The starting design is a 92-residue minibinder that lays a short strand alongside a strand of its target, a ferrous iron transporter FeoA-like domain-containing protein from Bacillota, and rests a helix on the adjoining surface. All structures and effects on binding described here are computed estimates, not measurements.

Target sequence: MKYCRHMADLSPGDRAVVTDICMNTDMRRRLQDMGLIEGTLVECVGISPLGDPCAYLIRRTVIALRKEDASQVRIRLVA

Starting binder: SNELARALADAGELKINLGDGEEENNRTFRERKALVKEIASKVKTKEEKKILRSWLKWFRRILKFIKRHMKKENPVLDELIEEVEKIIKELQ

The predicted pose of the binder on its target:
Amino acid sequence: MKYCRHMADLSPGDRAVVTDICMNTDMRRRLQDMGLIEGTLVECVGISPLGDPCAYLIRRTVIALRKEDASQVRIRLVA
Amino acid sequence: SNELARALADAGELKINLGDGEEENNRTFRERKALVKEIASKVKTKEEKKILRSWLKWFRRILKFIKRHMKKENPVLDELIEEVEKIIKELQ
Repeated sequence: MKYCRHMADLSPGDRAVVTDICMNTDMRRRLQDMGLIEGTLVECVGISPLGDPCAYLIRRTVIALRKEDASQVRIRLVA
Repeated sequence: SNELARALADAGELKINLGDGEEENNRTFRERKALVKEIASKVKTKEEKKILRSWLKWFRRILKFIKRHMKKENPVLDELIEEVEKIIKELQ
């Protein structure tokens, strides 16, 4: 069984590589258009003190996403 | 309150392209500046001010991260950062 970690689990400063996008076609398409695909490096920039949204650096885009969207992006942490 | 938390969650959603899309980015920065000012004008209680101040410090970190990663100076972004810092100071 594969261990699953999601982008929503990242803390500020964590960097990770996308391993899978487990979401419906509409949201997947939007994220893929921004370059969020398997192998893409993402960095958690910061978590709102209200818990939502969280800001991420994805290639050349900074995007703040709600946890419900970020939890559908599987990742592998990197150092 | 619930109303403040919802307003701040909405104000915190953003998408900023670091390489191009300057017009789109500037529209977002101007919209967020207006939203932050509107929210700040409505907070009254000590608790609300604490929540807003904490959120603004997070927002400032995100904006400074964006500024650090952009290749060119952006006066619209600078004005937003200045407004955020001004409000943080006023809420102390």

The binder's Leu14, Ile16 and Leu18 make backbone hydrogen bonds with target Ala64, Val62 and Arg60, respectively. From the binder's third helix, Trp58 lies against target Ile47, Ser48, Pro49 and Pro53, while binder Ile62, Phe65 and Ile66 cover a hydrophobic patch formed by target Val45, Ala55 and Val62. Binder Leu8 and Trp55 meet target Leu50, and binder Asp10 and Glu13 form salt bridges with target Arg66.

## Round 1: p.Arg61Ile

Binder Arg61, in the third helix, only grazes target Pro12, Val45 and Gly46. When it comes to p.Arg61Ile, predicted binding gets worse, and the starting design remains the running best.

The isoleucine finds no lasting contact with the target. It may simply leave a hydrophobic group exposed where a long polar side chain was comfortable.

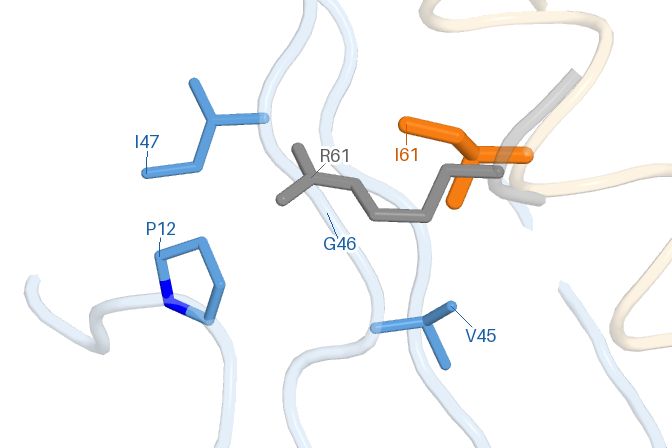
The p.Arg61Ile edit, with the old side chain in gray, the new one in orange, and target Pro12, Val45, Gly46 and Ile47 in blue. The close-ups each come from a single predicted structure, whose polar contacts are dashed; the text goes by what most predictions agree on, which may be fewer bonds.

## Round 2: p.Gly12Asn

Gly12 ends the binder's first helix, just brushing target Pro53 and Ala64. Modelling p.Gly12Asn suggests poorer binding, so the glycine stays.

The asparagine packs against target Pro53, but binder Leu8, Glu13 and Leu14 lose their packing with target Leu50, Arg66 and Val62, respectively. Probably the added side chain displaces its neighbours or alters the turn into the strand.

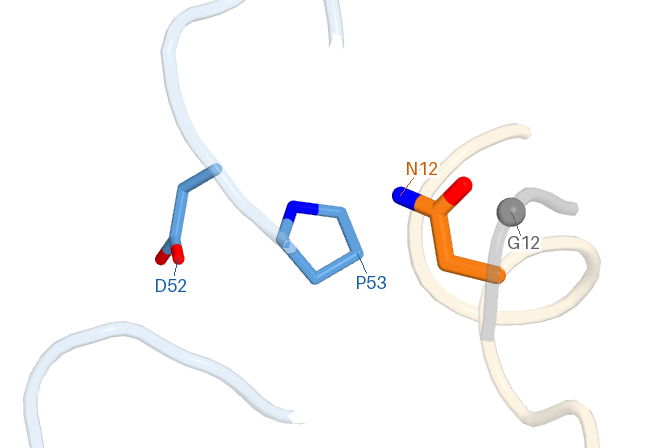
The p.Gly12Asn edit beside target Asp52 and Pro53.

## Round 3: p.Lys15Gln and p.Ile62Thr

Lys15, on the binder's strand, lies against target Met34, Thr61 and Ile63, while binder Ile62 covers target Val45 and Ala55. With p.Lys15Gln and p.Ile62Thr, the binder is expected to bind about as tightly, and neither edit is kept.

The glutamine retains target Met34 and Ile63, the threonine hardly reaches the hydrophobic patch, and binder Trp58 loses its hydrogen bond to the backbone of target Ile47. Both edits could be harmless, or one could offset the other.

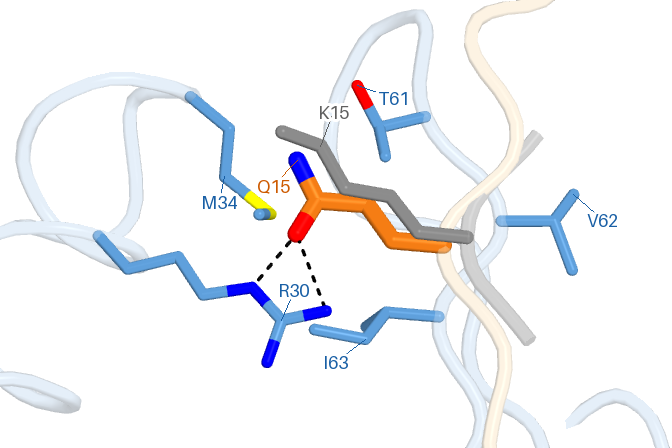
The p.Lys15Gln edit with target Arg30, Met34, Thr61, Val62 and Ile63.

## Round 4: p.Leu14Arg

Let's talk about p.Leu14Arg. Binder Leu14 rests on target Val62 and Ala64 and takes part in the strand pairing. The edit hurts predicted binding badly and is discarded.

The binder can no longer be placed reliably, so there are no new contacts to interpret. A long, charged side chain is presumably hard to accommodate on this nonpolar surface.

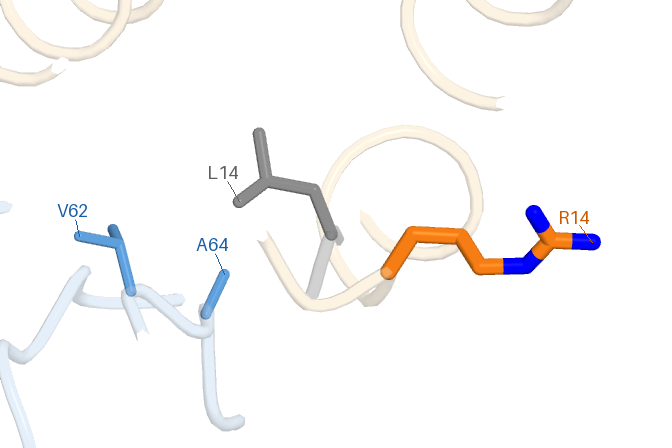
The p.Leu14Arg edit with target Val62 and Ala64.

## Round 5: p.Asp10Gly

Asp10, in the binder's first helix, pairs its charge with target Arg66. Now, when it comes to p.Asp10Gly, predicted binding stays about where it was, and the running best is unchanged.

Glycine gives up the salt bridge and only skims the arginine. The bridge seems to contribute little, as often happens when water competes for the charges.

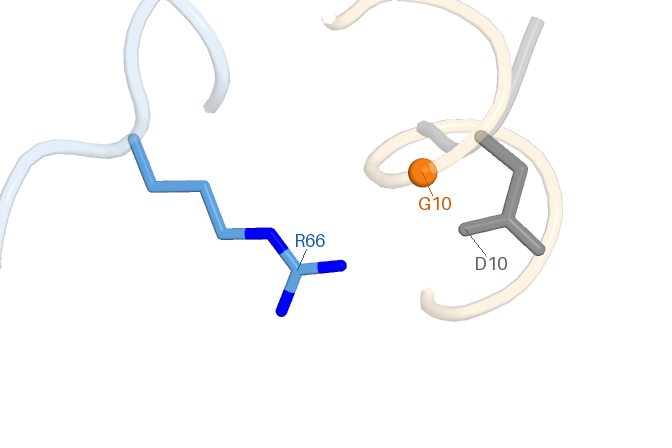
The p.Asp10Gly edit near target Arg66.

## Round 6: p.Ile62Val and p.Phe65Asn

In the third helix, binder Ile62 touches target Val45 and Ala55, and binder Phe65 touches target Val45 and Val62. Modelling p.Ile62Val with p.Phe65Asn suggests far poorer binding, and both are dropped.

The valine keeps only target Ala55, and the asparagine only target Val45. Binder Ser54 and His69 pick up target Pro49 and Leu57, but binder Lys15 and Trp55 let go of target Met34 and Leu50, and binder Trp58 loses its hydrogen bond. Replacing an aromatic ring with a small amide over a hydrophobic patch is the likelier cause, although the pair does not isolate it.

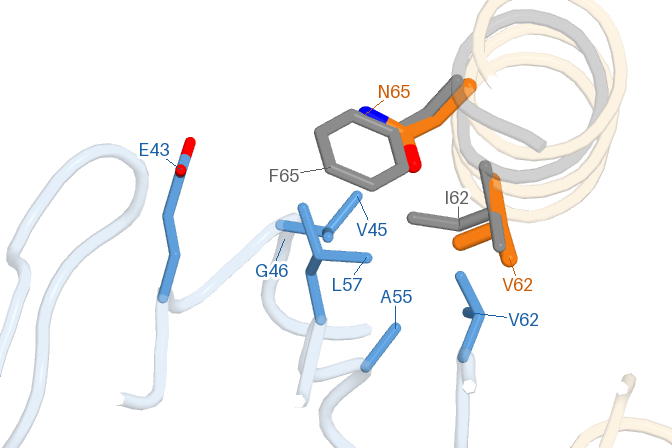
The p.Ile62Val and p.Phe65Asn edits with target Val45, Ala55, Leu57 and Val62.

## Round 7: p.Lys15Ala

Binder Lys15 still stretches across target Met34, Thr61 and Ile63. With p.Lys15Ala, the binder is expected to bind more tightly, and this becomes the running best.

The alanine touches only target Met34, and binder Trp55 slips off target Leu50, so the contacts do not explain the gain. Perhaps it helps to avoid confining a flexible, charged chain near target Arg30. Glutamine also removed the charge, but it is longer than alanine and came with a second edit.

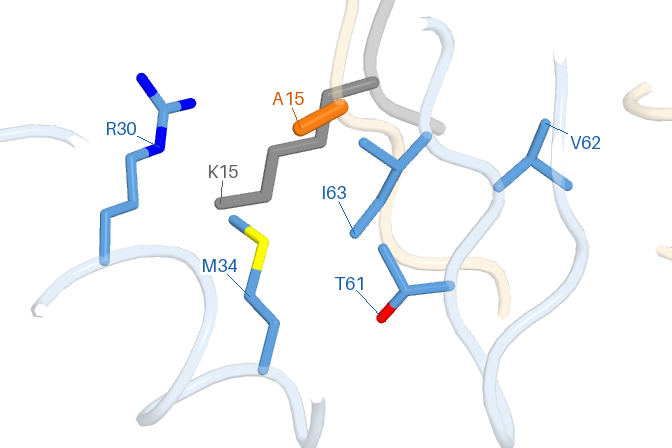
The p.Lys15Ala edit with target Arg30, Met34, Thr61, Val62 and Ile63.

## Round 8: p.Ile51Thr

Consider p.Ile51Thr, in the binder's third helix, where the isoleucine currently leans on target Leu50. It makes little difference to predicted binding and is not carried forward.

Threonine leans on the same leucine. Its similarly branched shape is apparently enough for this contact.

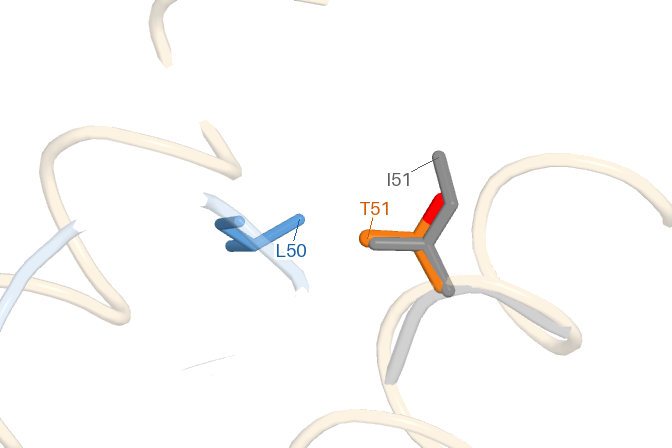
The p.Ile51Thr edit beside target Leu50.

## Round 9: p.Ala9Ile

Ala9, in the binder's first helix, sits against target Arg66. When it comes to p.Ala9Ile, predicted binding gets better, and the edit joins p.Lys15Ala in the running best.

The isoleucine reaches target Asp52 as well as Arg66. Binder Trp55 regains target Leu50 as binder Ile51 leaves it, and binder Phe65 adds target Leu57. Even charged residues offer carbon atoms to pack against, and the larger side chain probably fills spare room and helps seat the binder.

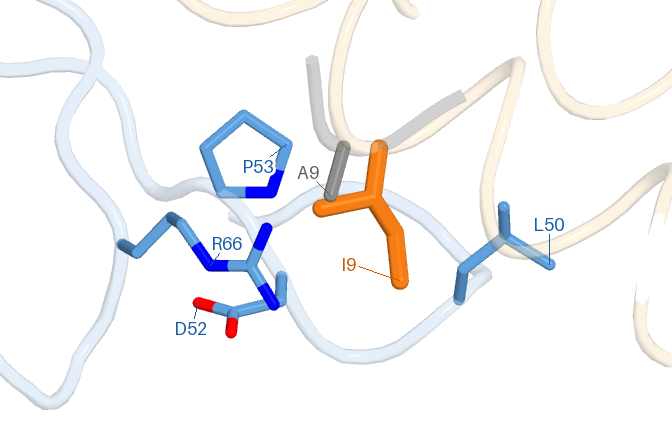
The p.Ala9Ile edit among target Leu50, Asp52, Pro53 and Arg66.

## Round 10: p.Ala5Gly and p.Asp10Arg

In the first helix, binder Ala5 lightly touches target Leu50, and binder Asp10 bridges to target Arg66. Modelling p.Ala5Gly with p.Asp10Arg suggests essentially unchanged binding, so neither is adopted.

The glycine's contact remains marginal, and the new arginine has no settled partner. That even a charge reversal is tolerated again argues that this salt bridge is dispensable.

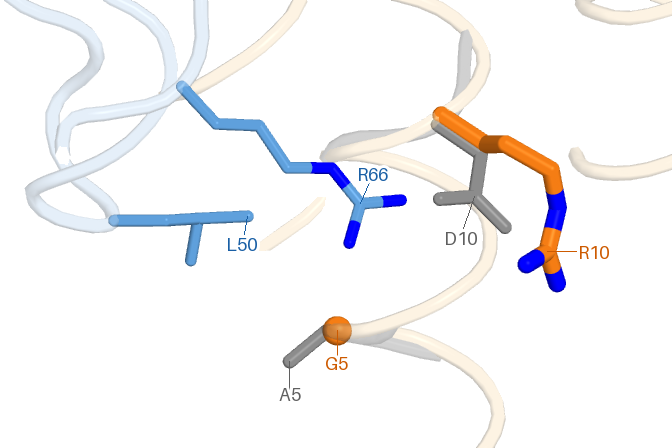
The p.Asp10Arg and p.Ala5Gly edits with target Leu50 and Arg66.

## Round 11: p.Glu13Thr

Glu13, in the loop before the binder's strand, now packs against target Pro53 and Arg66, close to the like charge of target Asp69. With p.Glu13Thr, the binder is expected to bind about as tightly, and the glutamate stays.

Threonine preserves the packing and removes the charge. Packing may matter more than charge here, or relief from repulsion may balance a lost attraction to the arginine.

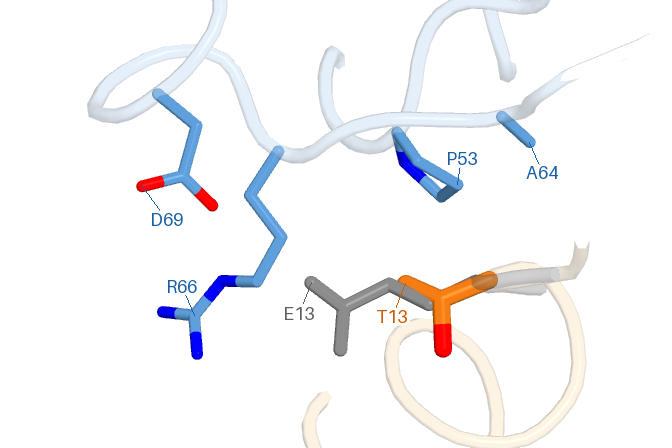
The p.Glu13Thr edit with target Pro53, Ala64, Arg66 and Asp69.

## Round 12: p.Asn17Tyr and p.Leu18Tyr

Let's take p.Asn17Tyr and p.Leu18Tyr together. Binder Asn17, on the strand, skims target Arg60 and Thr61, while binder Leu18, just beyond it, packs against target Arg60 and Val62. The pair hurts predicted binding severely and is set aside.

Binder Tyr17 meets target Met34 and Thr61, and binder Tyr18 adds target Leu57 while keeping the leucine's packing and backbone hydrogen bond. These contacts do not account for the loss. The bulky rings may strain the end of the strand, but either edit could be responsible.

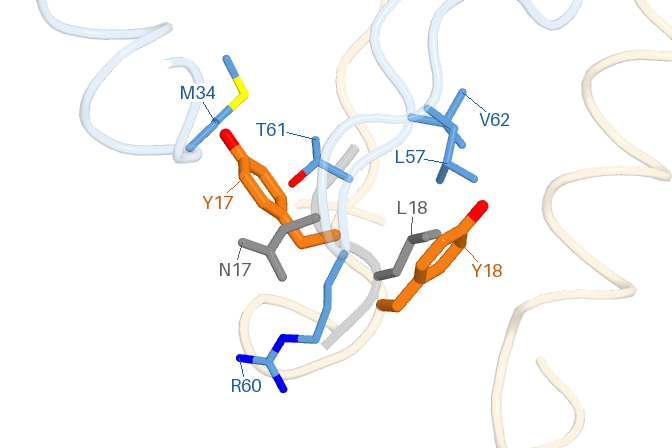
The p.Leu18Tyr and p.Asn17Tyr edits with target Met34, Leu57, Arg60, Thr61 and Val62.

## Round 13: p.Gly19Glu and p.Trp55Phe

Binder Gly19, in the loop after the strand, scarcely reaches target Arg60, and binder Trp55 rests on target Leu50. Now, with p.Gly19Glu and p.Trp55Phe, predicted binding gets better, and both enter the running best.

The glutamate lies along target Arg60 and forms a salt bridge with it, while the phenylalanine contacts target Ser48 as well as Leu50. The gain could come from the charge pairing, from a smaller ring fitting the target loop better, or from both.

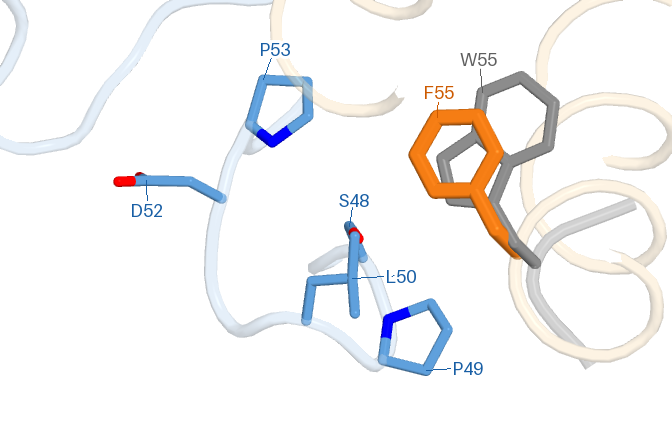
The p.Trp55Phe edit with target Ser48, Pro49, Leu50, Asp52 and Pro53.

## Round 14: p.Glu13Asp

In this running best, binder Glu13 lies against target Arg66, still near target Asp69. Modelling p.Glu13Asp suggests poorer binding, and the edit is left behind.

The aspartate only brushes target Pro53, Ala64 and Arg66. Binder Leu14, Ala15 and Phe55 lose packing with target Ala64, Met34 and Leu50, although binder Trp58 and Ile62 gain target Gly46 and Val45. Since threonine was tolerated, shortness alone is an unlikely explanation. A carboxylate held close to the backbone may pack poorly and shift the binder.

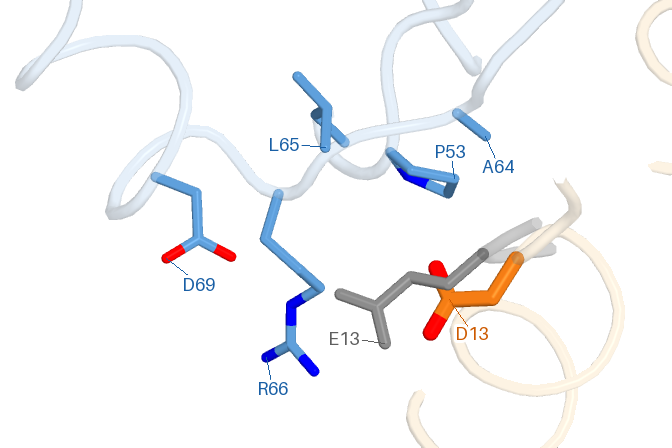
The p.Glu13Asp edit with target Pro53, Ala64, Leu65, Arg66 and Asp69.

## Round 15: p.His69Glu

His69, late in the binder's third helix, has no persistent contact with the target. With p.His69Glu, the binder is expected to bind about as tightly, so the histidine remains.

The glutamate gains a salt bridge and a backbone hydrogen bond with target Arg60. That arginine already pairs with binder Glu19 in the running best, so another acid may have little to add.

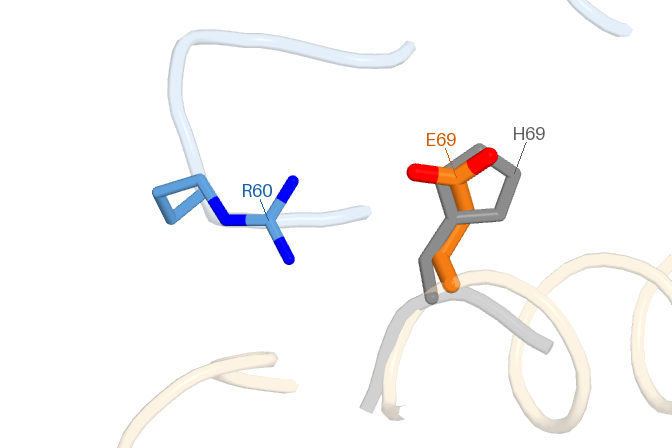
The p.His69Glu edit beside target Arg60.

## Round 16: p.Trp58Leu and p.Phe65Met

Let's turn to p.Trp58Leu and p.Phe65Met. Binder Trp58 hydrogen bonds to the backbone of target Ile47 and packs against target Ile47, Ser48, Pro49 and Pro53, while binder Phe65 covers target Val45, Leu57 and Val62. The edits greatly weaken predicted binding, and neither is retained.

No trustworthy arrangement of the complex emerges. Both replacements are hydrophobic, which suggests that ring shape, size or the tryptophan's hydrogen bond matters, though the two effects cannot be separated.

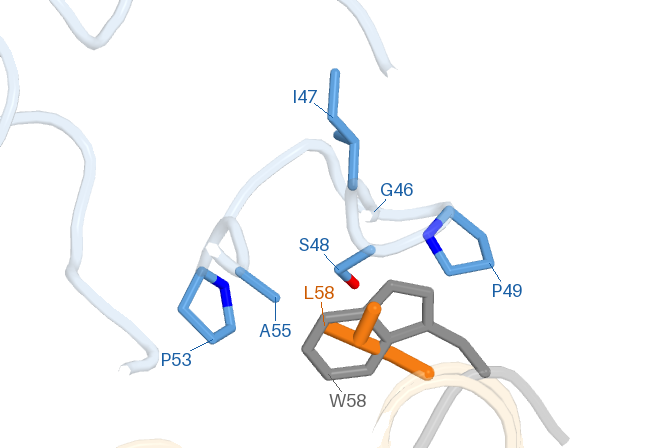
The p.Trp58Leu edit with target Gly46, Ile47, Ser48, Pro49, Pro53 and Ala55.

## Round 17: p.Ala5Glu

Binder Ala5 makes only glancing contact with target Leu50. When it comes to p.Ala5Glu, predicted binding stays roughly where it was, and the running best stands.

The longer glutamate does pack against the leucine. Given that glycine was also tolerated, this position is probably peripheral.

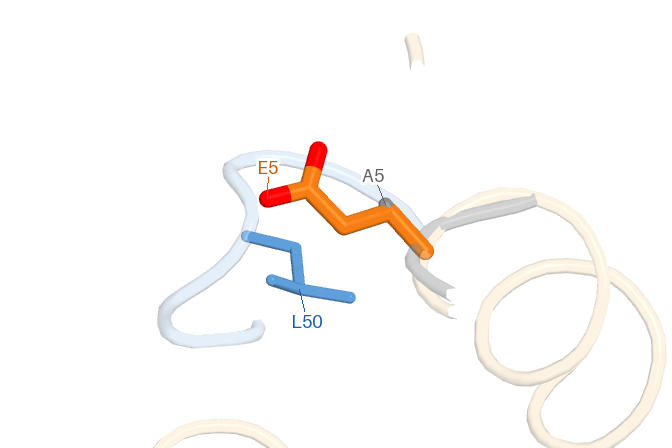
The p.Ala5Glu edit beside target Leu50.

## Round 18: p.Asp10Tyr and p.Glu24Ser

Binder Asp10 holds its salt bridge to target Arg66, while Glu24, in the binder's second helix, has no regular target partner. Modelling p.Asp10Tyr with p.Glu24Ser suggests much the same binding, and the pair is not kept.

Neither new side chain settles against the target. Both positions can probably point their side chains toward solvent at little cost.

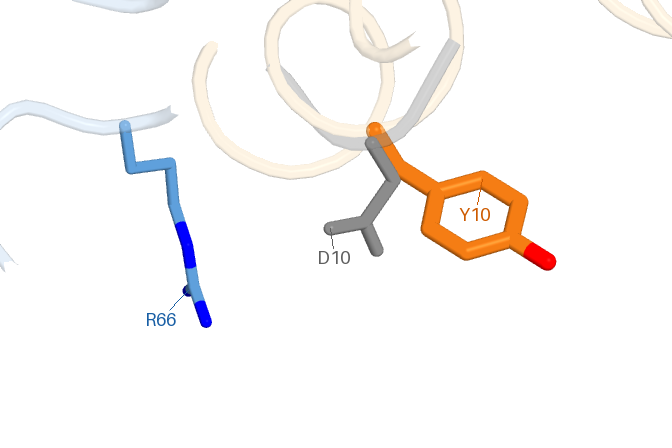
The p.Asp10Tyr edit with target Arg66.

## Round 19: p.Asp10Glu

This edit lengthens binder Asp10, the partner of target Arg66, while keeping its charge. With p.Asp10Glu, the binder is expected to bind about as tightly, and the aspartate stays.

The glutamate forms no stable contact with the target. As with the other substitutions here, losing the bridge appears to matter little.

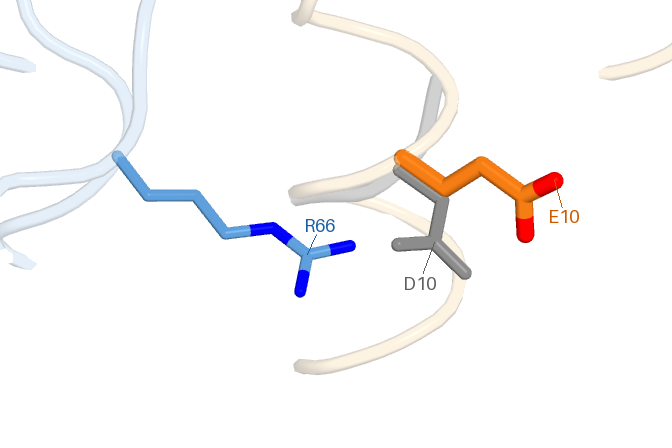
The p.Asp10Glu edit with target Arg66.

## The overall best

The best design is the one from round 13, carrying p.Ala9Ile, p.Lys15Ala, p.Gly19Glu and p.Trp55Phe. It is predicted to bind far better than the starting design, and its interface is modelled with confidence.

Final binder: SNELARALIDAGELAINLEDGEEENNRTFRERKALVKEIASKVKTKEEKKILRSFLKWFRRILKFIKRHMKKENPVLDELIEEVEKIIKELQ

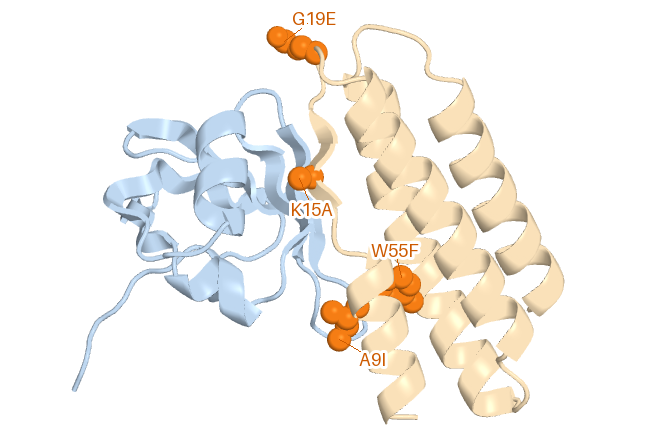
The final complex, with the target in pale blue, the binder in pale orange and the side chains that differ from the start as orange spheres.

## What this target wants

The predictions favor a binder whose Leu14, Ile16 and Leu18 pair through their backbones with target Ala64, Val62 and Arg60, with a nonpolar side chain at binder position 14 and a small one at 15. On the third helix, they favor binder Trp58 against the target's Ile47 to Pro53 stretch and binder Phe65 over target Val45, Leu57 and Val62, flanked by binder Ile62 and Ile66. The evidence for both rings comes from paired edits.

Around that core, they favor isoleucine at binder position 9, against target Asp52 and Arg66, and the combination of binder Glu19 at target Arg60 with binder Phe55 at target Ser48 and Leu50. Binder positions 5, 10, 24, 51 and 69 look tolerant of the changes tried, so an extra contact or salt bridge is not in itself a gain.

On the binder, the predictions argue against arginine at 14, asparagine in place of Gly12, aspartate at 13, isoleucine at 61, tyrosines at 17 and 18 together, and combinations that strip the aromatic rings from 58 or 65.